# Minibinder mutations at the interface with a Porphyromonas CinA domain protein

The target was the competence/damage-inducible protein CinA domain protein from Porphyromonas.

Target sequence: MDNPVISELAKLLTERGLTLATAESCTGGTIASALTHCPGTSTFFRGSVVAYQNDIKIRLLGVSQADIESHTVVSEPVARSMAVGVCRLLDANIGIATTGIAGPSGGSDLVPVGTVWIALVIGEDTFAHCLHLSGTREEVIAQATDQALLTIFDLCKNKL

Starting binder sequence: GRPRTIEEAVAFLAENLRDGQVFSLLRQFRERFSDEEIEEIAEAGRDLARRRAEREGMSKDEVDNYLFNFRLFRLALEYFEPRR

Predicted complex (target, then binder):
Amino acid sequence: MDNPVISELAKLLTERGLTLATAESCTGGTIASALTHCPGTSTFFRGSVVAYQNDIKIRLLGVSQADIESHTVVSEPVARSMAVGVCRLLDANIGIATTGIAGPSGGSDLVPVGTVWIALVIGEDTFAHCLHLSGTREEVIAQATDQALLTIFDLCKNKL
Amino acid sequence: GRPRTIEEAVAFLAENLRDGQVFSLLRQFRERFSDEEIEEIAEAGRDLARRRAEREGMSKDEVDNYLFNFRLFRLALEYFEPRR
Repeated sequence: MDNPVISELAKLLTERGLTLATAESCTGGTIASALTHCPGTSTFFRGSVVAYQNDIKIRLLGVSQADIESHTVVSEPVARSMAVGVCRLLDANIGIATTGIAGPSGGSDLVPVGTVWIALVIGEDTFAHCLHLSGTREEVIAQATDQALLTIFDLCKNKL
Repeated sequence: GRPRTIEEAVAFLAENLRDGQVFSLLRQFRERFSDEEIEEIAEAGRDLARRRAEREGMSKDEVDNYLFNFRLFRLALEYFEPRR
């Protein structure tokens, strides 16, 4: 099934000669999967890191242990570091990261179930946005995935 | 409760889109309103949200994040069909 957002994003990135990488935690690879269902994705998509554990975020993406300890792994600084890190690791112009609590357990008063940080790097600019999603684990993951795709498209469309 | 009129939906959207629940709200609205009506609701809701943010003294960054969710809501309406 073609996703019109992905088709339009592919046109935009290809016309500009720009590349995209994803760093996924709570979404578990669903953003990458959605991208690869579109034919021609290899023209702009560099790849993905599914950094599901803290040590993987640190080792591969350069997330600092101090940020995890001070802000939790579901936080703005961690999401931003993941996005920057995946751009460096995969040599991409644009990077997007997701980290959050899909549920049904794992939340806290500070970071309740449904909290998802999205961060995006375009060139020298970074963006971060926090979502407070509801529903089942599967619904939270699906919403986060779709909202990540819209975020990439909107910001690329408006900043490029 | 669930809004039944366009006026109720405008206020409901302005209040509830702040959390970024774009797809949940879109699905809910599609159960009662046409996509054309939802476009009307989104435009009016954004205007209402901006006025509320100004009255509440929200920072520029807070306002920008709030209004960003309205841009995403409009994009979701345009690009995501009502199905699973």

All structures, and all judgments of whether a mutation strengthened, weakened or preserved binding, were computed rather than measured.

## Helix 2 and the loop leading into it

Trial 1 put asparagine in place of Gln21 in a binder loop. The predicted hold on the target was about as firm as that of the template, meaning the best design so far, here the starting binder. Gln21 had packed against target His132 and Leu133 and hydrogen-bonded to Ser134 and the His132 backbone. The shorter amide only grazed these residues, at little apparent cost. The template was unchanged.

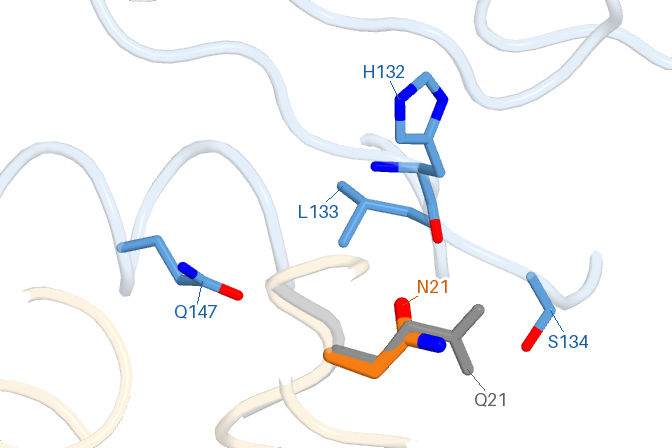
Asparagine in place of Gln21 near target His132, Leu133, Ser134 and Gln147, with the old side chain gray, the new one orange and target residues blue. Throughout, dashed lines are the polar contacts of just the one model drawn; the text goes by what most predictions agree on, which may be fewer bonds.

Trial 2 combined arginine in place of Phe23, in binder helix 2, with glutamine in place of Tyr79, in helix 4. The variant was predicted to bind far worse. Arg23 formed a salt bridge with target Asp146 but lost the ring's contacts with Gln147 and Leu150. Gln79 retained target Val5 and Phe153 but not Pro4 or Glu8, and binder Gln21 lost its bond to the His132 backbone. Exchanging two aromatic rings for polar groups probably cost more than the salt bridge repaid, although neither mutation was isolated.

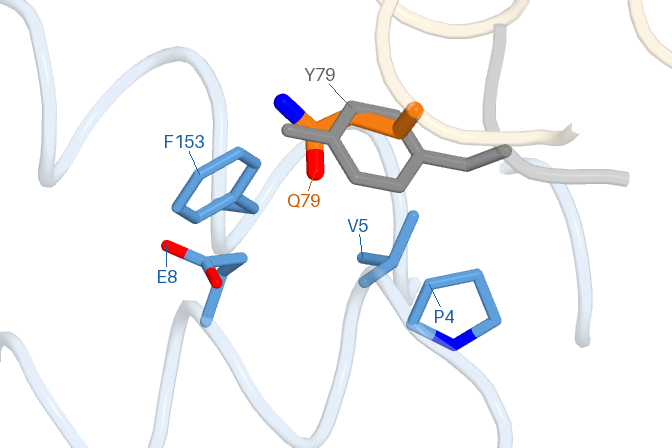
Glutamine in place of Tyr79, with target Pro4, Val5, Glu8 and Phe153.

Trial 3 evaluated methionine in place of Phe23 together with serine in place of Asn69, in helix 4. The result was a looser predicted binder than the template. Met23 only brushed target Asp146 and Leu150, and the short serine lost the asparagine's hydrogen bond to target His129. Binder Asp19 and Gln21 also lost their bonds to the His132 backbone, suggesting a weaker attachment along the target's strands.

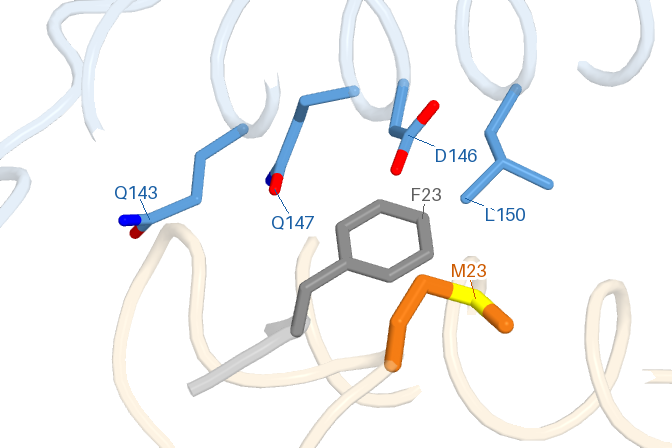
Methionine in place of Phe23, with target Gln143, Asp146, Gln147 and Leu150.

Trial 4 placed alanine in place of Ser24 in helix 2. The modelled interface was about as favorable as the template's. Both side chains made only glancing contact with target Gln143, so the serine hydroxyl appeared to contribute little. The mutation was not retained.

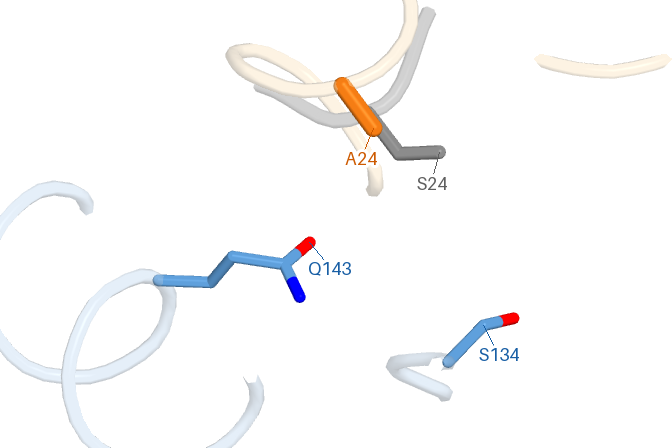
Alanine in place of Ser24, with target Ser134 and Gln143.

Trial 5 tested methionine in place of Phe23 alone. In the prediction, it left complex formation essentially unaffected. The flexible, nonpolar methionine still lay against target Asp146 but gave up Gln147 and Leu150. The ring thus seemed dispensable, which implicated Ser69, alone or combined with Met23, in the decline in trial 3. The starting binder remained the template.

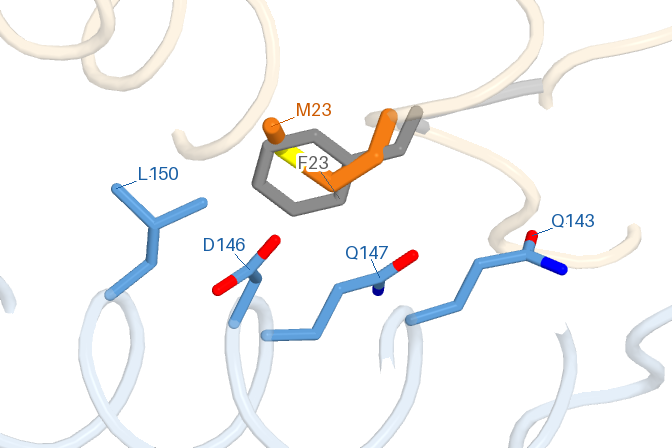
Methionine in place of Phe23 as a single mutation, with target Gln143, Asp146, Gln147 and Leu150.

## The end of helix 4 and its partners

Trial 6 paired threonine in place of Val22, in helix 2, with tryptophan in place of Tyr79. The variant was expected to show weaker binding than the template. Threonine, similar in shape to valine but polar, replaced packing against target Gln147 with a hydrogen bond. The larger tryptophan kept target Pro4, Glu8 and Phe153 but lost Val5. Either the added polarity or the altered ring fit could have been responsible.

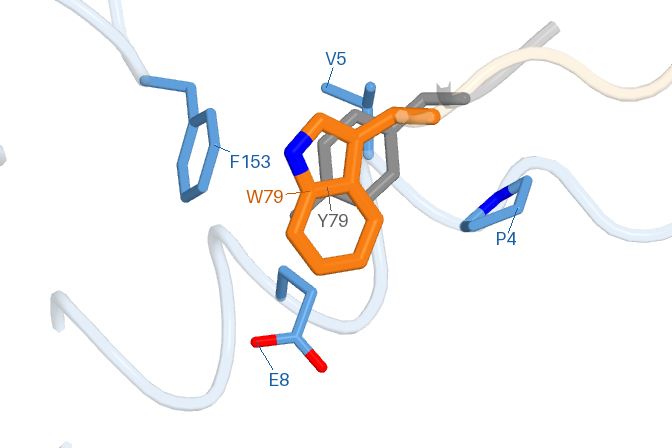
Tryptophan in place of Tyr79, with target Pro4, Val5, Glu8 and Phe153.

Trial 7 combined asparagine in place of Gln21 with tyrosine in place of Phe80, in the loop after helix 4. The predicted hold on the target was firmer, and this variant became the template. Asn21 kept only the hydrogen bond to the target His132 backbone. Phe80 had rested on target Val5, Asp146 and Leu150, whereas Tyr80 made no consistent contact, so the contacts did not explain the gain. Since Asn21 alone had been neutral, the benefit presumably came from Tyr80 or from the pairing.

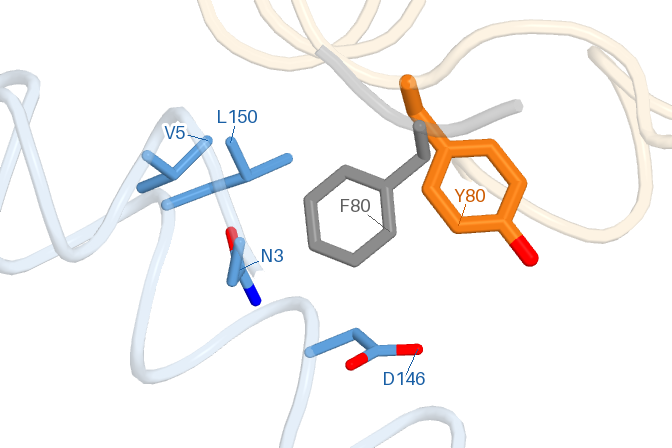
Tyrosine in place of Phe80, with target Asn3, Val5, Asp146 and Leu150.

Trial 8 put valine in place of Tyr79. This variant was predicted to bind worse and was set aside. Tyrosine had spanned Pro4, Val5 and Glu8 in the target's N-terminal helix and Phe153 in its C-terminal helix, while valine reached only Val5. Binder Leu75 gained contact with Leu150, and Phe68 lost contact with Asp154. A small branched side chain was probably too short to bridge the two helices, despite being nonpolar.

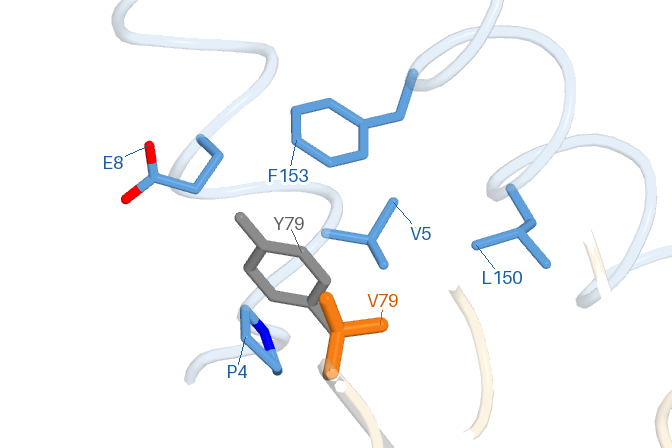
Valine in place of Tyr79, with target Pro4, Val5, Glu8, Leu150 and Phe153.

## The binder loops and the middle of helix 4

Trial 9 evaluated glycine in place of Asp19, in the loop before helix 2. It gave a tighter predicted binder and was carried forward. Gly19 no longer packed against target His132, but the backbone-to-backbone hydrogen bond between the two positions survived. Binder Asn21 gained a bond to the target backbone at Ser134, and Asn65 gained one at Cys130. Glycine's conformational freedom may have let the binder settle more closely along this strand.

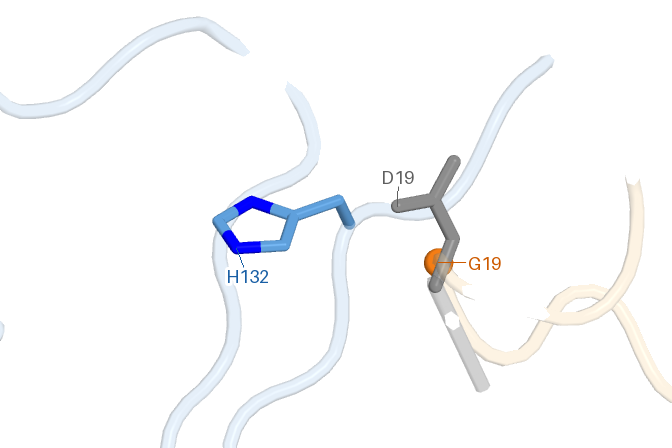
Glycine in place of Asp19, with target His132.

Trial 10 introduced leucine in place of Arg83 in the binder's C-terminal tail. The modelled interface was about equal to the template's. Arginine had touched target Met1, whereas leucine found no lasting partner, and binder Tyr79 picked up contact with Glu8. The tail contact appeared to be peripheral, and Arg83 was kept.

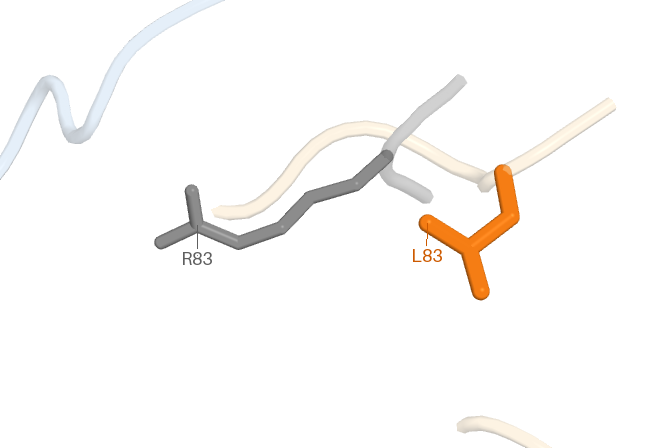
Leucine in place of Arg83, with the old binder laid onto the new pose and no target residue near enough to draw.

Trial 11 tested arginine in place of Leu72 in helix 4. The mutation was predicted to disfavor complex formation and was not adopted. Leucine had packed against target Leu150. Arginine kept that contact and added a hydrogen bond to Thr151 and a salt bridge with Asp154. However, binder Val22 lost its backbone bond to Gln147, and Phe68 lost contact with Thr151. The long, charged side chain may have disturbed its neighbors and been costly to bury, so more polar contacts did not make a better interface.

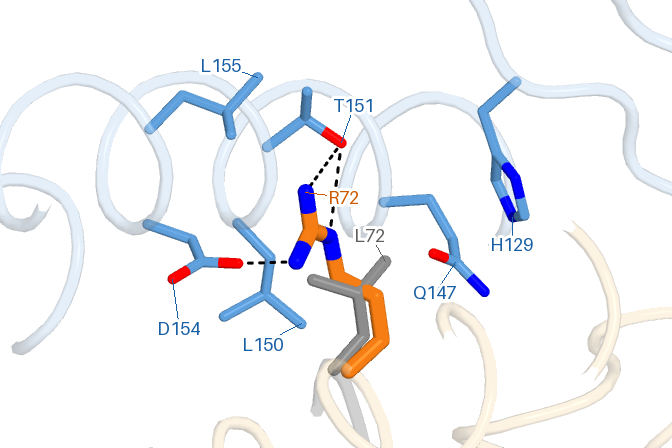
Arginine in place of Leu72, with target His129, Gln147, Leu150, Thr151, Asp154 and Leu155.

Trial 12 put lysine in place of Asn21. Weaker binding was predicted, and the template stood. In this template, Asn21 hydrogen-bonded to the target backbone at His132 and Ser134 and packed against Leu133. Lysine retained only a bond to Ser134, and binder Phe68 lost contact with Leu155. An amide, which can both donate and accept hydrogen bonds, probably suited this strand edge better than a long side chain that can only donate.

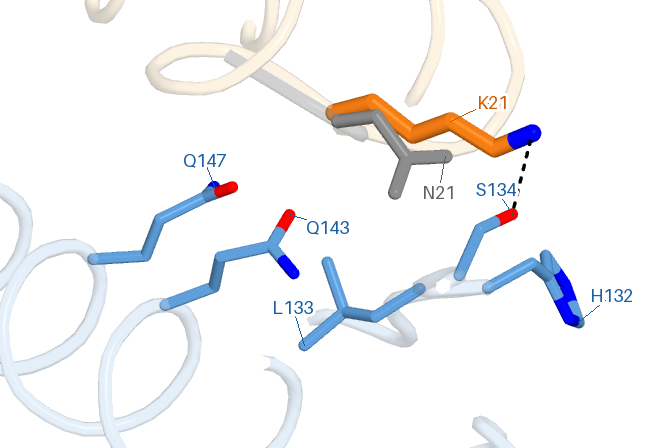
Lysine in place of Asn21, with target His132, Leu133, Ser134, Gln143 and Gln147.

## Contacts along the target's C-terminal helix

Trial 13 combined threonine in place of Val22 with alanine in place of Tyr80. The predicted hold was far looser than the template's. Thr22 touched target Leu150 but lost the valine's packing and backbone bond to Gln147. In the current template model, Tyr80 did engage the target, bonding to Asn3 and covering Val5, Asp146 and Leu150, whereas alanine merely grazed Pro4. Binder Gly19 and Asn21 also lost their bonds to His132. Both the missing ring and the polar threonine were plausible causes, and the trial did not separate them.

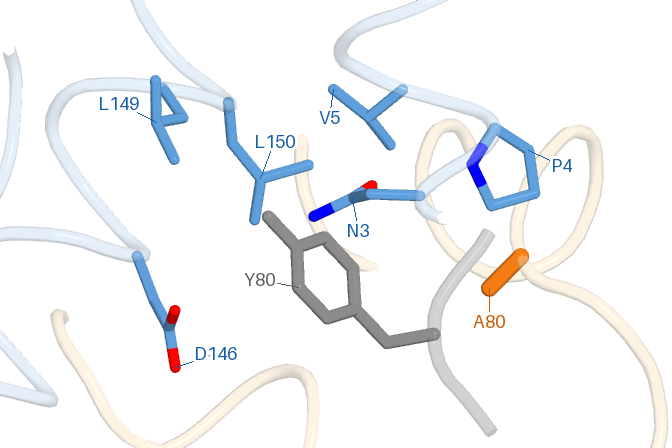
Alanine in place of Tyr80, with target Asn3, Pro4, Val5, Asp146, Leu149 and Leu150.

Trial 14 introduced serine in place of Gly20 in the loop before helix 2. The variant was predicted to bind far worse. The glycine backbone had hydrogen-bonded to target Gln147, but the serine variant could not be placed reliably on the target, so its contacts were unknown. The loop may need a backbone conformation that favors glycine, or may have no room for a side chain here.

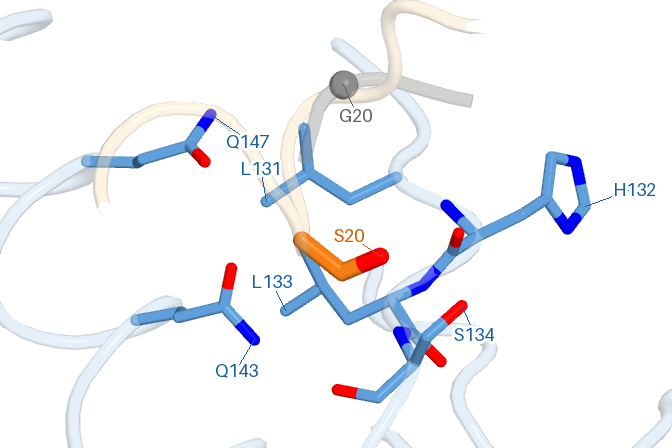
Serine in place of Gly20, with the variant laid onto the earlier design's pose beside target Leu131, His132, Leu133, Ser134, Gln143 and Gln147.

Trial 15 evaluated threonine in place of Phe68 in helix 4. The resulting binder was predicted to be about as tight as the template, which was kept. Phenylalanine had contacted target Phe127, His129, Thr151 and Leu155, and threonine retained only His129. New contacts of binder Leu72 with Asp154 and Tyr79 with Glu8 may have compensated, but the tolerance of so much lost packing was not clearly explained.

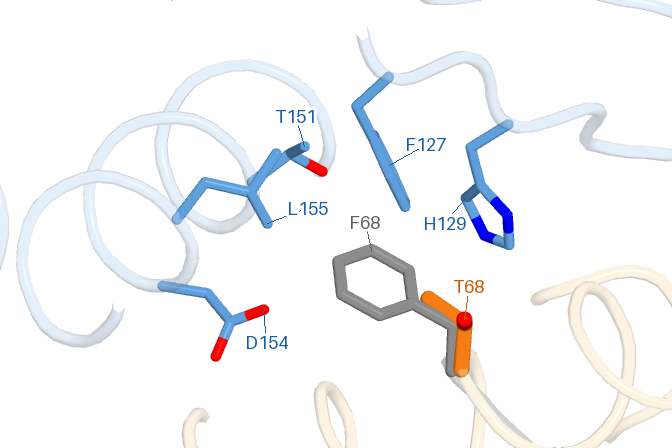
Threonine in place of Phe68, with target Phe127, His129, Thr151, Asp154 and Leu155.

Trial 16 put methionine in place of Phe23, this time alongside Gly19, Asn21 and Tyr80. The modelled interface was more favorable, and the variant became the template. As in trial 5, methionine kept target Asp146 and gave up Gln147 and Leu150. Here, binder Val22 and Leu75 gained contact with Leu150, and Leu72 with Asp154, although Gly20 lost its bond to Gln147 and the two tyrosines lost some packing. Removing the rigid ring may have let neighbors close around Leu150. Because the same mutation had been neutral in the starting binder, its benefit appeared to depend on the surrounding residues.

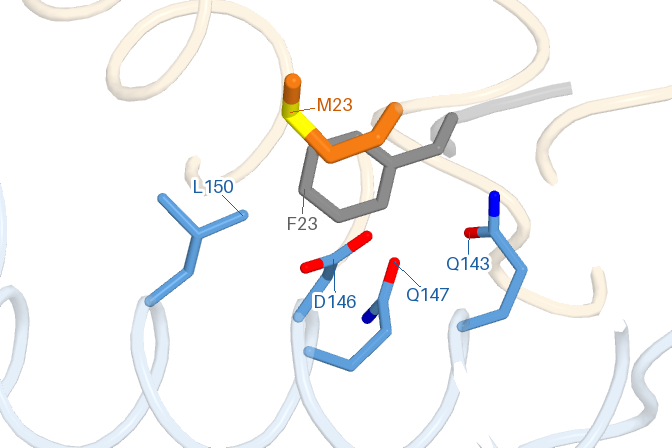
Methionine in place of Phe23 in the later template, with target Gln143, Asp146, Gln147 and Leu150.

## The complete interface

The best design overall came from trial 16 and differed from the start at Gly19, Asn21, Met23 and Tyr80. It was predicted to bind far better than the starting binder, with a confidently modelled interface.

Final binder sequence: GRPRTIEEAVAFLAENLRGGNVMSLLRQFRERFSDEEIEEIAEAGRDLARRRAEREGMSKDEVDNYLFNFRLFRLALEYYEPRR

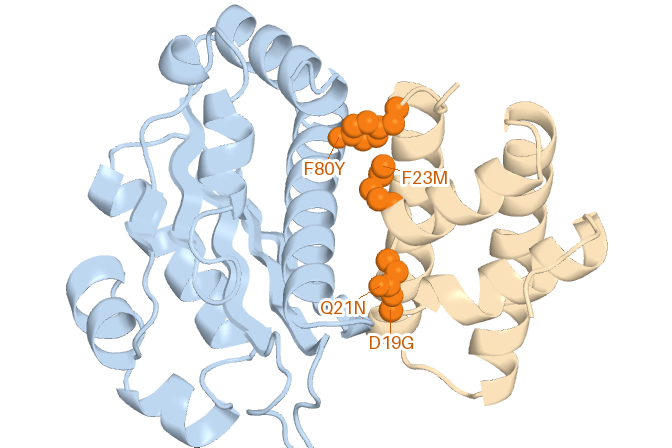
The whole final complex, with the target pale blue, the binder pale orange and the side chains that differ from the start shown as orange spheres.

Along the target strand around His129 to Ser134, the predictions favored a compact loop and neutral hydrogen-bonding groups. These were glycine at binder positions 19 and 20 and asparagine at 21, supported by Asn65 and Asn69 at His129 and Cys130.

On the target's C-terminal helix, they favored nonpolar side chains, with binder Val22, Leu72, Leu75 and Ala76 gathered around Leu150 and Met23 against Asp146. Binder Arg71 formed a salt bridge with Asp154 but was never varied. At the target's N-terminal end, tyrosines were favored, with Tyr79 linking Glu8 to Phe153 and Tyr80 covering Asn3, Pro4 and Val5. Binder positions 24, 68 and 83 tolerated the one substitution tried at each.

The predictions argued most strongly against serine at binder position 20, and also against lysine at 21, arginine at 72 and valine at 79. Threonine at 22, arginine at 23, serine at 69, glutamine or tryptophan at 79 and alanine at 80 fared poorly only as parts of pairs, so their individual effects remained uncertain. Overall, the models favored backbone hydrogen bonding and close nonpolar packing over additional salt bridges.